# Mutating a minibinder against an NAD(P)-dependent oxidoreductase

The target was an NAD(P)-dependent oxidoreductase from Pseudomonadota.

Target sequence: MQKVLVTGGAGFIGSHVVDELVARGDDVHVIDNFFNGHREHLSLPEGNIHEGDLRDQAWMRETLAKIAPQRVFHLAAIHFIPYCNEHPTESVMINIQGTQNLLDALEGTPTERLFFASTAAVYPPKEGEHLETDPIDPMDVYGATKAAGEALVRGWAKGSGKAVAVGRLFNAVGHRETNPHLLPDIMDQLIAGKRTIALGNLDPRRDYIDARDMARAILAASDHVATGSDVFNIGANRQYSVVEVVEMFSEALGEKIEIVQDQARVRKVERPSLLAGIGKLSGATGWKPEIGLDRTLAELVAVEPANG

Starting binder sequence: SEELREEEEIAGELVRSLTFLIEQAGGDKEIIENILDLFYDSVARSVQKFPAGRKLVEELERKRN

Predicted complex (target, then binder):
Amino acid sequence: MQKVLVTGGAGFIGSHVVDELVARGDDVHVIDNFFNGHREHLSLPEGNIHEGDLRDQAWMRETLAKIAPQRVFHLAAIHFIPYCNEHPTESVMINIQGTQNLLDALEGTPTERLFFASTAAVYPPKEGEHLETDPIDPMDVYGATKAAGEALVRGWAKGSGKAVAVGRLFNAVGHRETNPHLLPDIMDQLIAGKRTIALGNLDPRRDYIDARDMARAILAASDHVATGSDVFNIGANRQYSVVEVVEMFSEALGEKIEIVQDQARVRKVERPSLLAGIGKLSGATGWKPEIGLDRTLAELVAVEPANG
Amino acid sequence: SEELREEEEIAGELVRSLTFLIEQAGGDKEIIENILDLFYDSVARSVQKFPAGRKLVEELERKRN
Repeated sequence: MQKVLVTGGAGFIGSHVVDELVARGDDVHVIDNFFNGHREHLSLPEGNIHEGDLRDQAWMRETLAKIAPQRVFHLAAIHFIPYCNEHPTESVMINIQGTQNLLDALEGTPTERLFFASTAAVYPPKEGEHLETDPIDPMDVYGATKAAGEALVRGWAKGSGKAVAVGRLFNAVGHRETNPHLLPDIMDQLIAGKRTIALGNLDPRRDYIDARDMARAILAASDHVATGSDVFNIGANRQYSVVEVVEMFSEALGEKIEIVQDQARVRKVERPSLLAGIGKLSGATGWKPEIGLDRTLAELVAVEPANG
Repeated sequence: SEELREEEEIAGELVRSLTFLIEQAGGDKEIIENILDLFYDSVARSVQKFPAGRKLVEELERKRN
């Protein structure tokens, strides 16, 4: 049993990480500002839930001193690219300054290991697998803030002698997803009763990983890095087009779903493919994704039976 | 050495990311000032431990005016 802090633990990915840590018997604490987080995702004592903002340096110092965690999973950030593009100052202050505030607040605590949630958005566009040895060249504000965060946490590990695992997260899917990505958009239309759905770009391919597989990968990466720093891609190593995802929804629902491309939803600039090379993490830890996208979609459809 | 090379890589990645964010600001003074404050108040002290970081801070200061 260890005392563990998950920043962003009430959010989509964070709540699955909290579930895994609780299941293994850890004393789990959460910091969340509840912008996208939900208390109903958590089965924790009230005293273990700390509502606050990463940008508040004094609050962070007081809270980290009170918690005194042995391990930290830093997932709190603004993760939605369109929002970051529209609010660059807020994104910098939360994703970069917030990360630095956390690192400063760790001084004097017993923390020996940190996990940092980075992103595949740090990579330039590429056909084929992204590898951890690929250059970092982000195309947007979100990717740039996370690339800066990677440098901050690596510098912290070197300066403190502590350990950092950096996870470059690909597209997480599953229960509790809240940002308006492809799967929630499709689900919203299906729940509204539509079987002809309106979508934008149909050709982009993405690597979708079930949030439960991602949570286990996050724990595996953190458990593996005992000294220094290291970087791991976290994805399913399979990619699907929008059309293929809709076909999988049709199979899960048992009904034909038709697509109408809505020109108002078509984006002119779009990363054409995204695929995680995951051999580094799987080779180091034995972790591998176990939940296929077909199963994830079937579970999503089953949880929302209209009258069934 | 291997340690010096890693320090230079960390400093380079941070500076490149901050430079990108300054360029994306498009002249917005508030965004640029926030990035520069972050750089000098919390981050620059860390990168100035490395020769590459010190050189870059000097370069940025020359270009600031």

All structures and binding outcomes here were computed predictions, not laboratory measurements.

## The contact faces of helices 1 and 2

The first variant combined the binder mutations E6I, I10Q and L38M. On helix 1, Glu6 had formed a salt bridge with target Lys158, and Ile10 had rested against target Ala151, Arg154 and Gly155. On helix 2, Leu38 had touched target Ile96 and Gln97. When these mutations were made, predicted binding went down sharply. No reliable bound arrangement emerged, so the cause could not be traced, and the starting design remained the current lead.

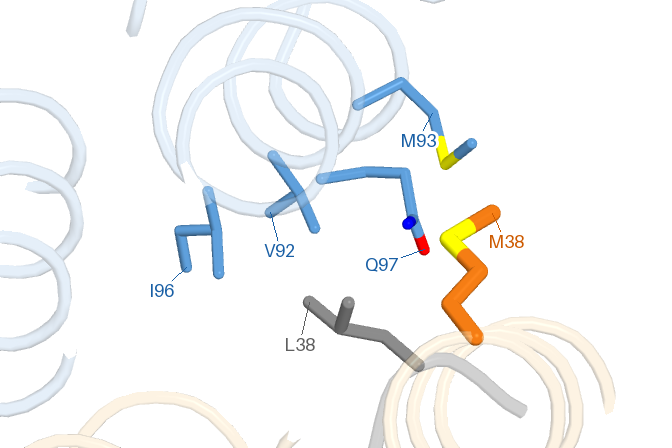
L38M near target Val92, Met93, Ile96 and Gln97, overlaid on the earlier pose, with the old side chain gray, the new one orange and target residues blue. Dashes in these pictures mark polar contacts in a single prediction; the text counts only contacts that most of the models share.

L14Q, L18G, F20L and L21V all fell on helix 1. Leu14 had touched target Ala148, Ala151 and Leu152; Phe20, target Met139, Asp140 and Ala144; and Leu21, target Val92, Val141, Ala144 and Thr145. Leu18 had no consistent partner. With these mutations in place, the binder was predicted to underperform the current lead, and its position became uncertain. Smaller or more polar side chains probably covered this largely nonpolar surface less well, and glycine may have loosened the helix.

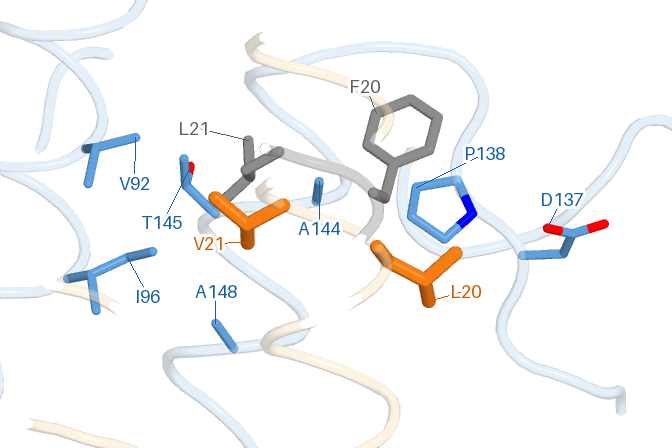
L21V and F20L among target Val92, Ile96, Pro138, Ala144 and Thr145.

The next variant carried E9M, I10Q, A25V and E30D. Binder Glu9 had grazed target Arg154, Ile10 had lain against target Ala151, Arg154 and Gly155, and binder Ala25 and Glu30 had lacked stable contacts. Following these mutations, the modelled complex showed improved binding, and the variant became the current lead.

The binder shifted, with Met9 brushing target Pro135, Gln10 meeting target Arg154 and Val25 reaching target Pro88; its Asp30 stayed unengaged. Binder Glu13 gained a hydrogen bond to the target's Ile136 backbone, binder Arg16 formed a salt bridge with target Asp137, and binder Ser17 moved from target Ala148 to Ala144. The binder's Glu6 and Leu14 lost hold of target Lys158 and Leu152, respectively. Closer engagement of the target loop containing Ile136 may have helped, though no single mutation could be credited.

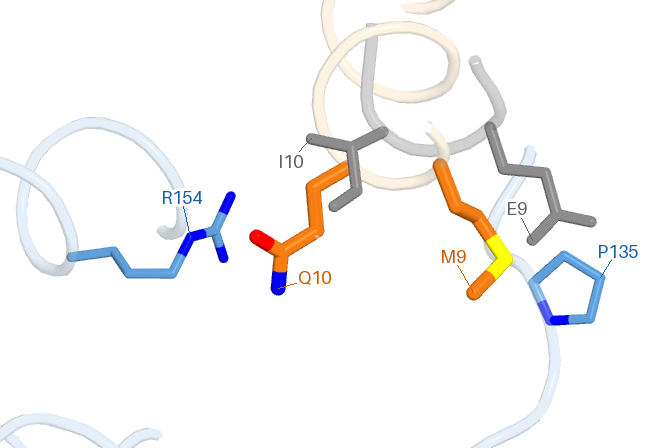
I10Q and E9M beside target Pro135 and Arg154, with the old binder laid onto the new pose.

D28H, I35V and G53V followed. Binder Asp28, in a loop, had skimmed target Thr89, Ile35 had touched target Val92, and Gly53 on helix 3 had made no lasting contact. The predicted effect was favorable for binding, and this variant became the current lead. His28 still only skimmed target Thr89, binder Val53 found no partner, and Val35 touched both target Val92 and Ile96. Hydrogen bonds from binder Arg16 to the target's Ile136 backbone and from binder Asn34 to target Gln97 disappeared. A better nonpolar fit at position 35, or a steadier helix 3 without glycine, may have outweighed those losses.

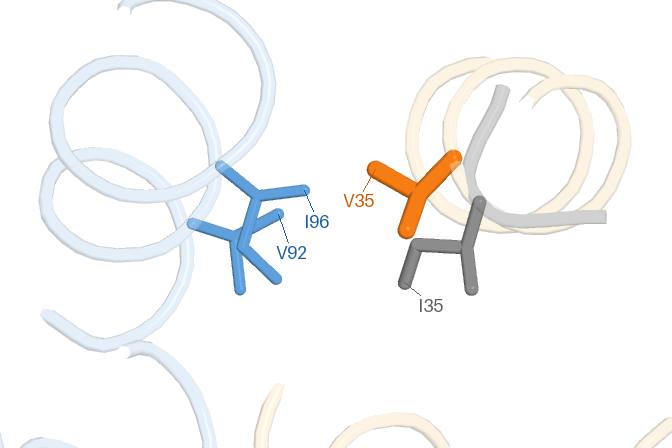
I35V next to target Val92 and Ile96.

## Binder Leu38 and the surrounding interface

L21V, I31V, L38K and F39K were introduced together. Leu21 had contacted target Val141, Ala144 and Thr145; Ile31, target Thr89 and Met93; Leu38, target Gln100; and Phe39, target Ile96, Ala148 and Leu152. Once these mutations were made, computed binding fell far below that of the current lead, with no dependable pose. Placing lysines near hydrophobic target residues while trimming other side chains plausibly disrupted the packing.

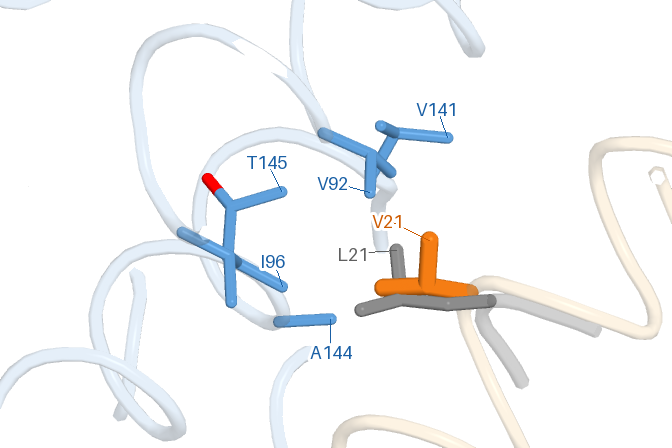
L21V amid target Val92, Ile96, Val141, Ala144 and Thr145.

Another variant combined E13Y, R16Q, Q24E and L38D. Glu13 had hydrogen-bonded to the target's Ile136 backbone, Arg16 had paired with target Asp137, Gln24 had touched target Val141, and Leu38 had met target Gln100. With this set in place, the binder was predicted to trail the current lead badly and could not be placed reliably. Weaker ties to the target loop and new negative charges near nonpolar surface were both possible causes.

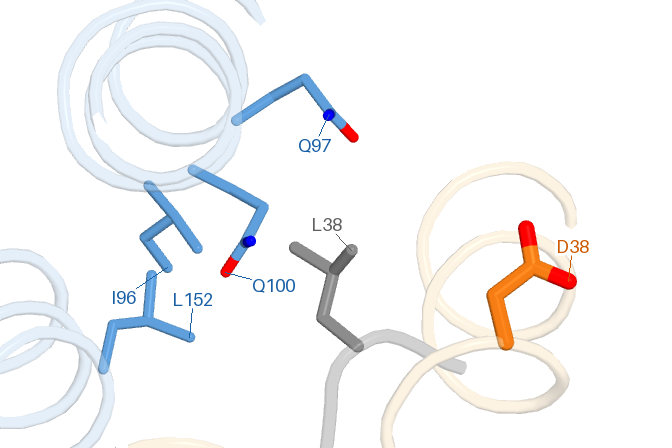
L38D near target Ile96, Gln97, Gln100 and Leu152, overlaid on the earlier pose.

L38K was then tried alone, replacing the leucine that lay against target Gln100. Following this mutation, the modelled complex showed severely impaired binding and no well-defined arrangement. With target Ile96 and Leu152 nearby, the site probably suited leucine better than a charged group that needs water around it. L38K could have accounted for the earlier drop alongside L21V, I31V and F39K, whose individual effects remained unknown.

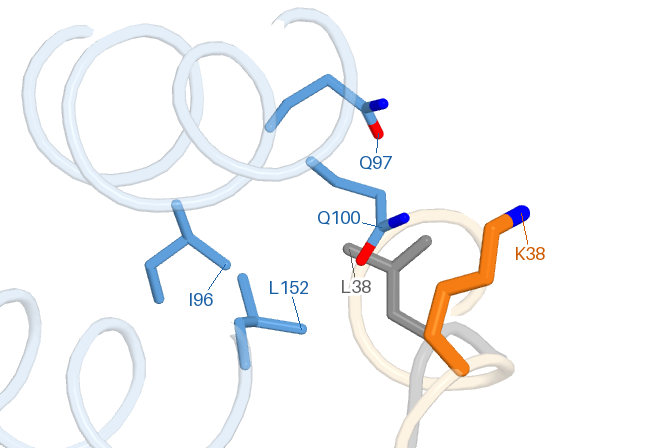
L38K beside target Ile96, Gln97, Gln100 and Leu152.

Next came Q10F, S17A, I31L and L38F. Gln10 had hydrogen-bonded to target Arg154, Ser17 had touched target Ala144, Ile31 had met target Thr89 and Met93, and Leu38 had adjoined target Gln100. The predicted effect was strongly unfavorable for binding, and the pose was unresolved. Hydrophobic replacements were apparently not enough: the phenylalanines may have fitted poorly, and binder Phe10 could not supply glutamine's hydrogen bond.

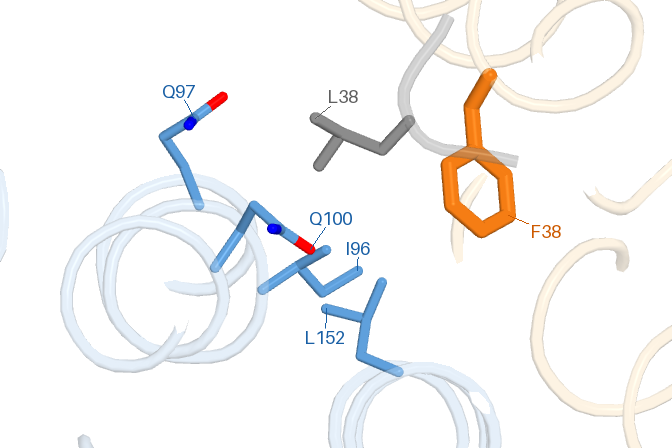
L38F among target Ile96, Gln97, Gln100 and Leu152, overlaid on the earlier pose.

## The target's Pro135–Asp140 loop and Arg154

E13F replaced the binder glutamate that leaned on target Ile136 and hydrogen-bonded to its backbone. When this mutation was made, predicted binding went down relative to the current lead. Phe13 settled against target Pro135 and Ile136, but its ring could not form the same bond. The added nonpolar contact probably failed to compensate.

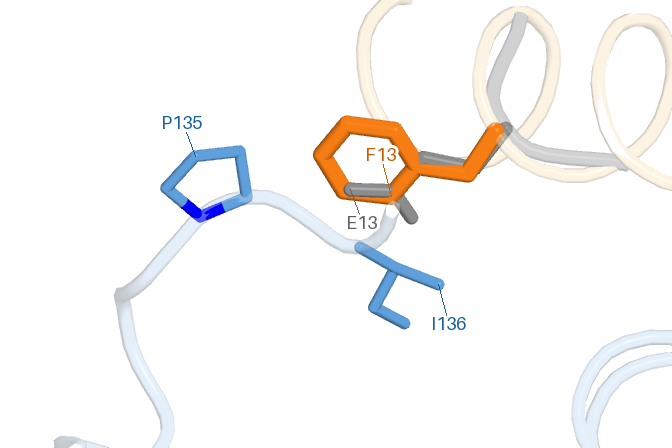
E13F against target Pro135 and Ile136.

R16K, D37E and S42A were tested together. Arg16 had formed the salt bridge with target Asp137, while binder Asp37 and Ser42 had no persistent contacts in the current lead. With these mutations in place, the binder was predicted to underperform by a wide margin. Lys16 only brushed target Asp137, and binder Glu37 and Ala42 remained unengaged. Binder Val35 lost target Ile96, while binder Glu7 gained a salt bridge with target Lys158. The lost contacts may have contributed, but did not clearly explain so large a drop.

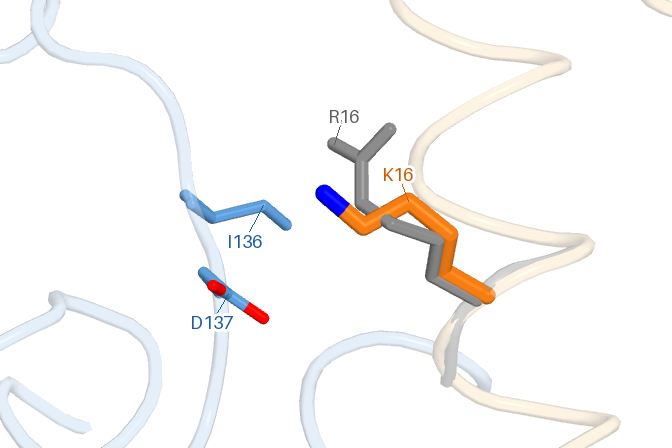
R16K near target Ile136 and Asp137.

A further variant carried Q10F, I31M and V53G. Gln10 had lain against target Arg154 and hydrogen-bonded to it, Ile31 had touched target Thr89 and Met93, and binder Val53 had no regular partner. Following these mutations, the computed complex showed greatly impaired binding and no trustworthy pose. The result resembled that of the earlier Q10F variant, consistent with phenylalanine being a poor fit, although both also altered binder Ile31 and this one restored a flexible glycine.

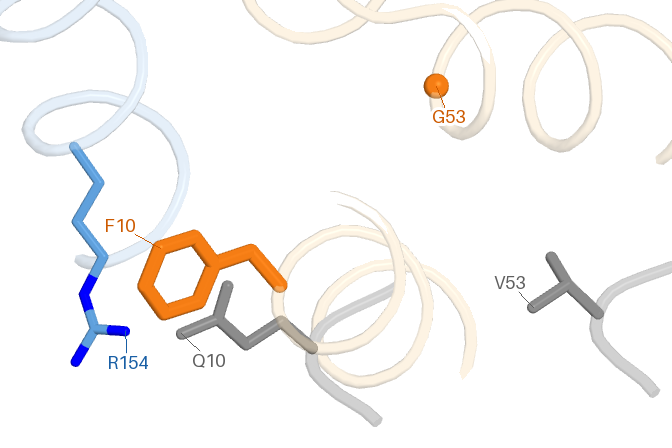
Q10F and V53G, shown with target Arg154.

## The target's alanine-rich helix and its borders

S17I replaced the small polar binder residue that touched target Ala144. The predicted effect was favorable for binding, and the variant became the current lead. Ile17 spanned target Pro138, Ala144 and Ala147, probably filling nonpolar space that serine had left open. Binder Val25 gained target Val92, while binder Leu14 and Leu21 lost target Ala148 and Val141, respectively. The salt bridge from binder Arg16 to target Asp137 also disappeared, suggesting that it was dispensable here.

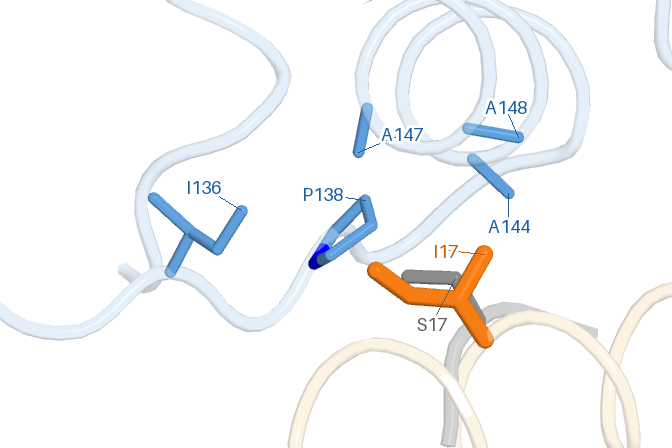
S17I among target Ile136, Pro138, Ala144, Ala147 and Ala148.

E13I, I17L and F20W came next. Glu13 had hydrogen-bonded to the target's Ile136 backbone, Ile17 had covered target Pro138, Ala144 and Ala147, and Phe20 had rested on target Asp140, Val141 and Ala144. When these mutations were made, predicted binding dropped steeply and no convincing pose remained. The missing hydrogen bond, leucine's different branching or tryptophan's bulk could each have been responsible.

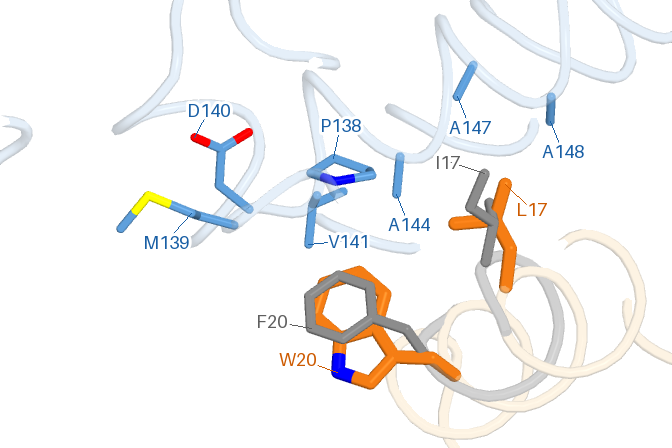
I17L and F20W near target Pro138, Asp140, Val141, Ala144 and Ala147.

Q10S shortened a binder glutamine that by now only grazed target Arg154. With it in place, the binder was predicted to fall far short of the current lead. Binder Ser10 made no stable contact, and binder Leu14 and Ile17 lost target Ala151 and Ala147, respectively. Binder Glu7 met target Glu132 and Thr133 and approached the like-charged target Asp230. Despite its light contact, glutamine may have helped keep helix 1 seated.

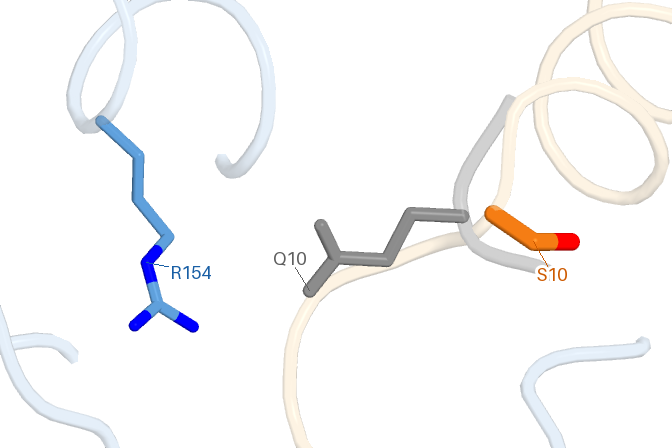
Q10S beside target Arg154.

L38M, F39L and S42A altered helix 2. Leu38 had touched target Gln100, Phe39 had bridged target Ile96, Ala148 and Leu152, and binder Ser42 had lacked a steady partner. Following these mutations, the modelled complex showed much weaker binding and an uncertain arrangement. Leucine may have underfilled the aromatic ring's site, but L38M and S42A had each appeared in another strongly unfavorable variant, so the cause stayed open.

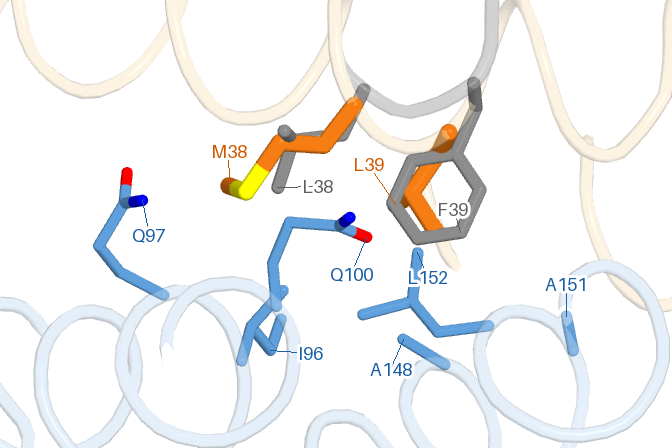
L38M and F39L amid target Ile96, Gln100, Ala148 and Leu152.

Q10E, L14V and I17W altered helix 1. Gln10 had brushed target Arg154, Leu14 had touched target Ala151, and Ile17 had covered target Pro138, Ala144 and Ala147. The predicted effect was highly unfavorable for binding. Trp17 reached target Pro138, Ala147, Ala148 and Ala151, but binder Glu10 and Val14 held no lasting contacts. The large ring may have propped the helix away from the target, beyond the shorter valine's reach.

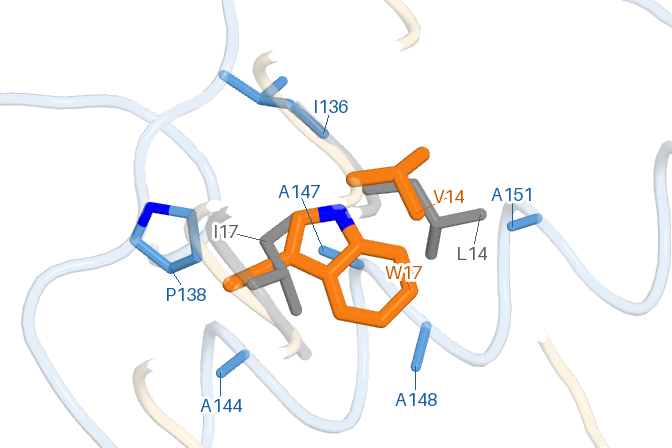
I17W and L14V near target Pro138, Ala144, Ala147, Ala148 and Ala151.

## The interface as a whole

The best design carried E9M, I10Q, S17I, A25V, D28H, E30D, I35V and G53V. It was predicted to bind far better than the starting design, with a confidently modelled interface.

Final binder sequence: SEELREEEMQAGELVRILTFLIEQVGGHKDIIENVLDLFYDSVARSVQKFPAVRKLVEELERKRN

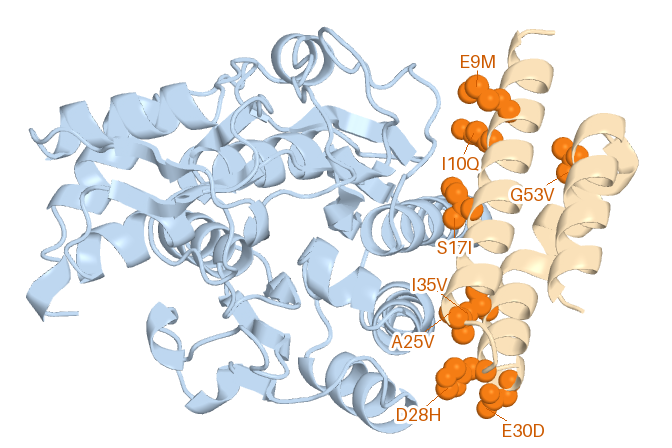
The final complex, with the target pale blue, the binder pale orange and side chains that differ from the start as orange spheres.

The predictions favored a closely fitted, mostly nonpolar binder face. On helix 1, this meant a branched isoleucine at 17 over target Pro138, Ala144 and Ala147, leucines at 14 and 21 against target Ala151 and Ala144, and aromatic Phe20 across target Asp140, Val141 and Ala144. Binder Gln24 and Val25 extended the face to target Val141 and Val92. On helix 2, aliphatic Ile31 covered target Thr89 and Met93, Leu38 met target Gln100, and aromatic Phe39 spanned target Ile96, Ala148 and Leu152. Among polar residues, the predictions favored a hydrogen-bond acceptor at binder position 13 for the target's Ile136 backbone, and glutamine at binder position 10.

The clearest binder changes to avoid, each predicted to weaken binding on its own, were lysine at 38, serine at 10 and phenylalanine at 13. Combined mutations also argued, less directly, against shrinking binder residues 14, 20, 21 or 39, making other replacements at 38, or placing tryptophan at 17 or 20.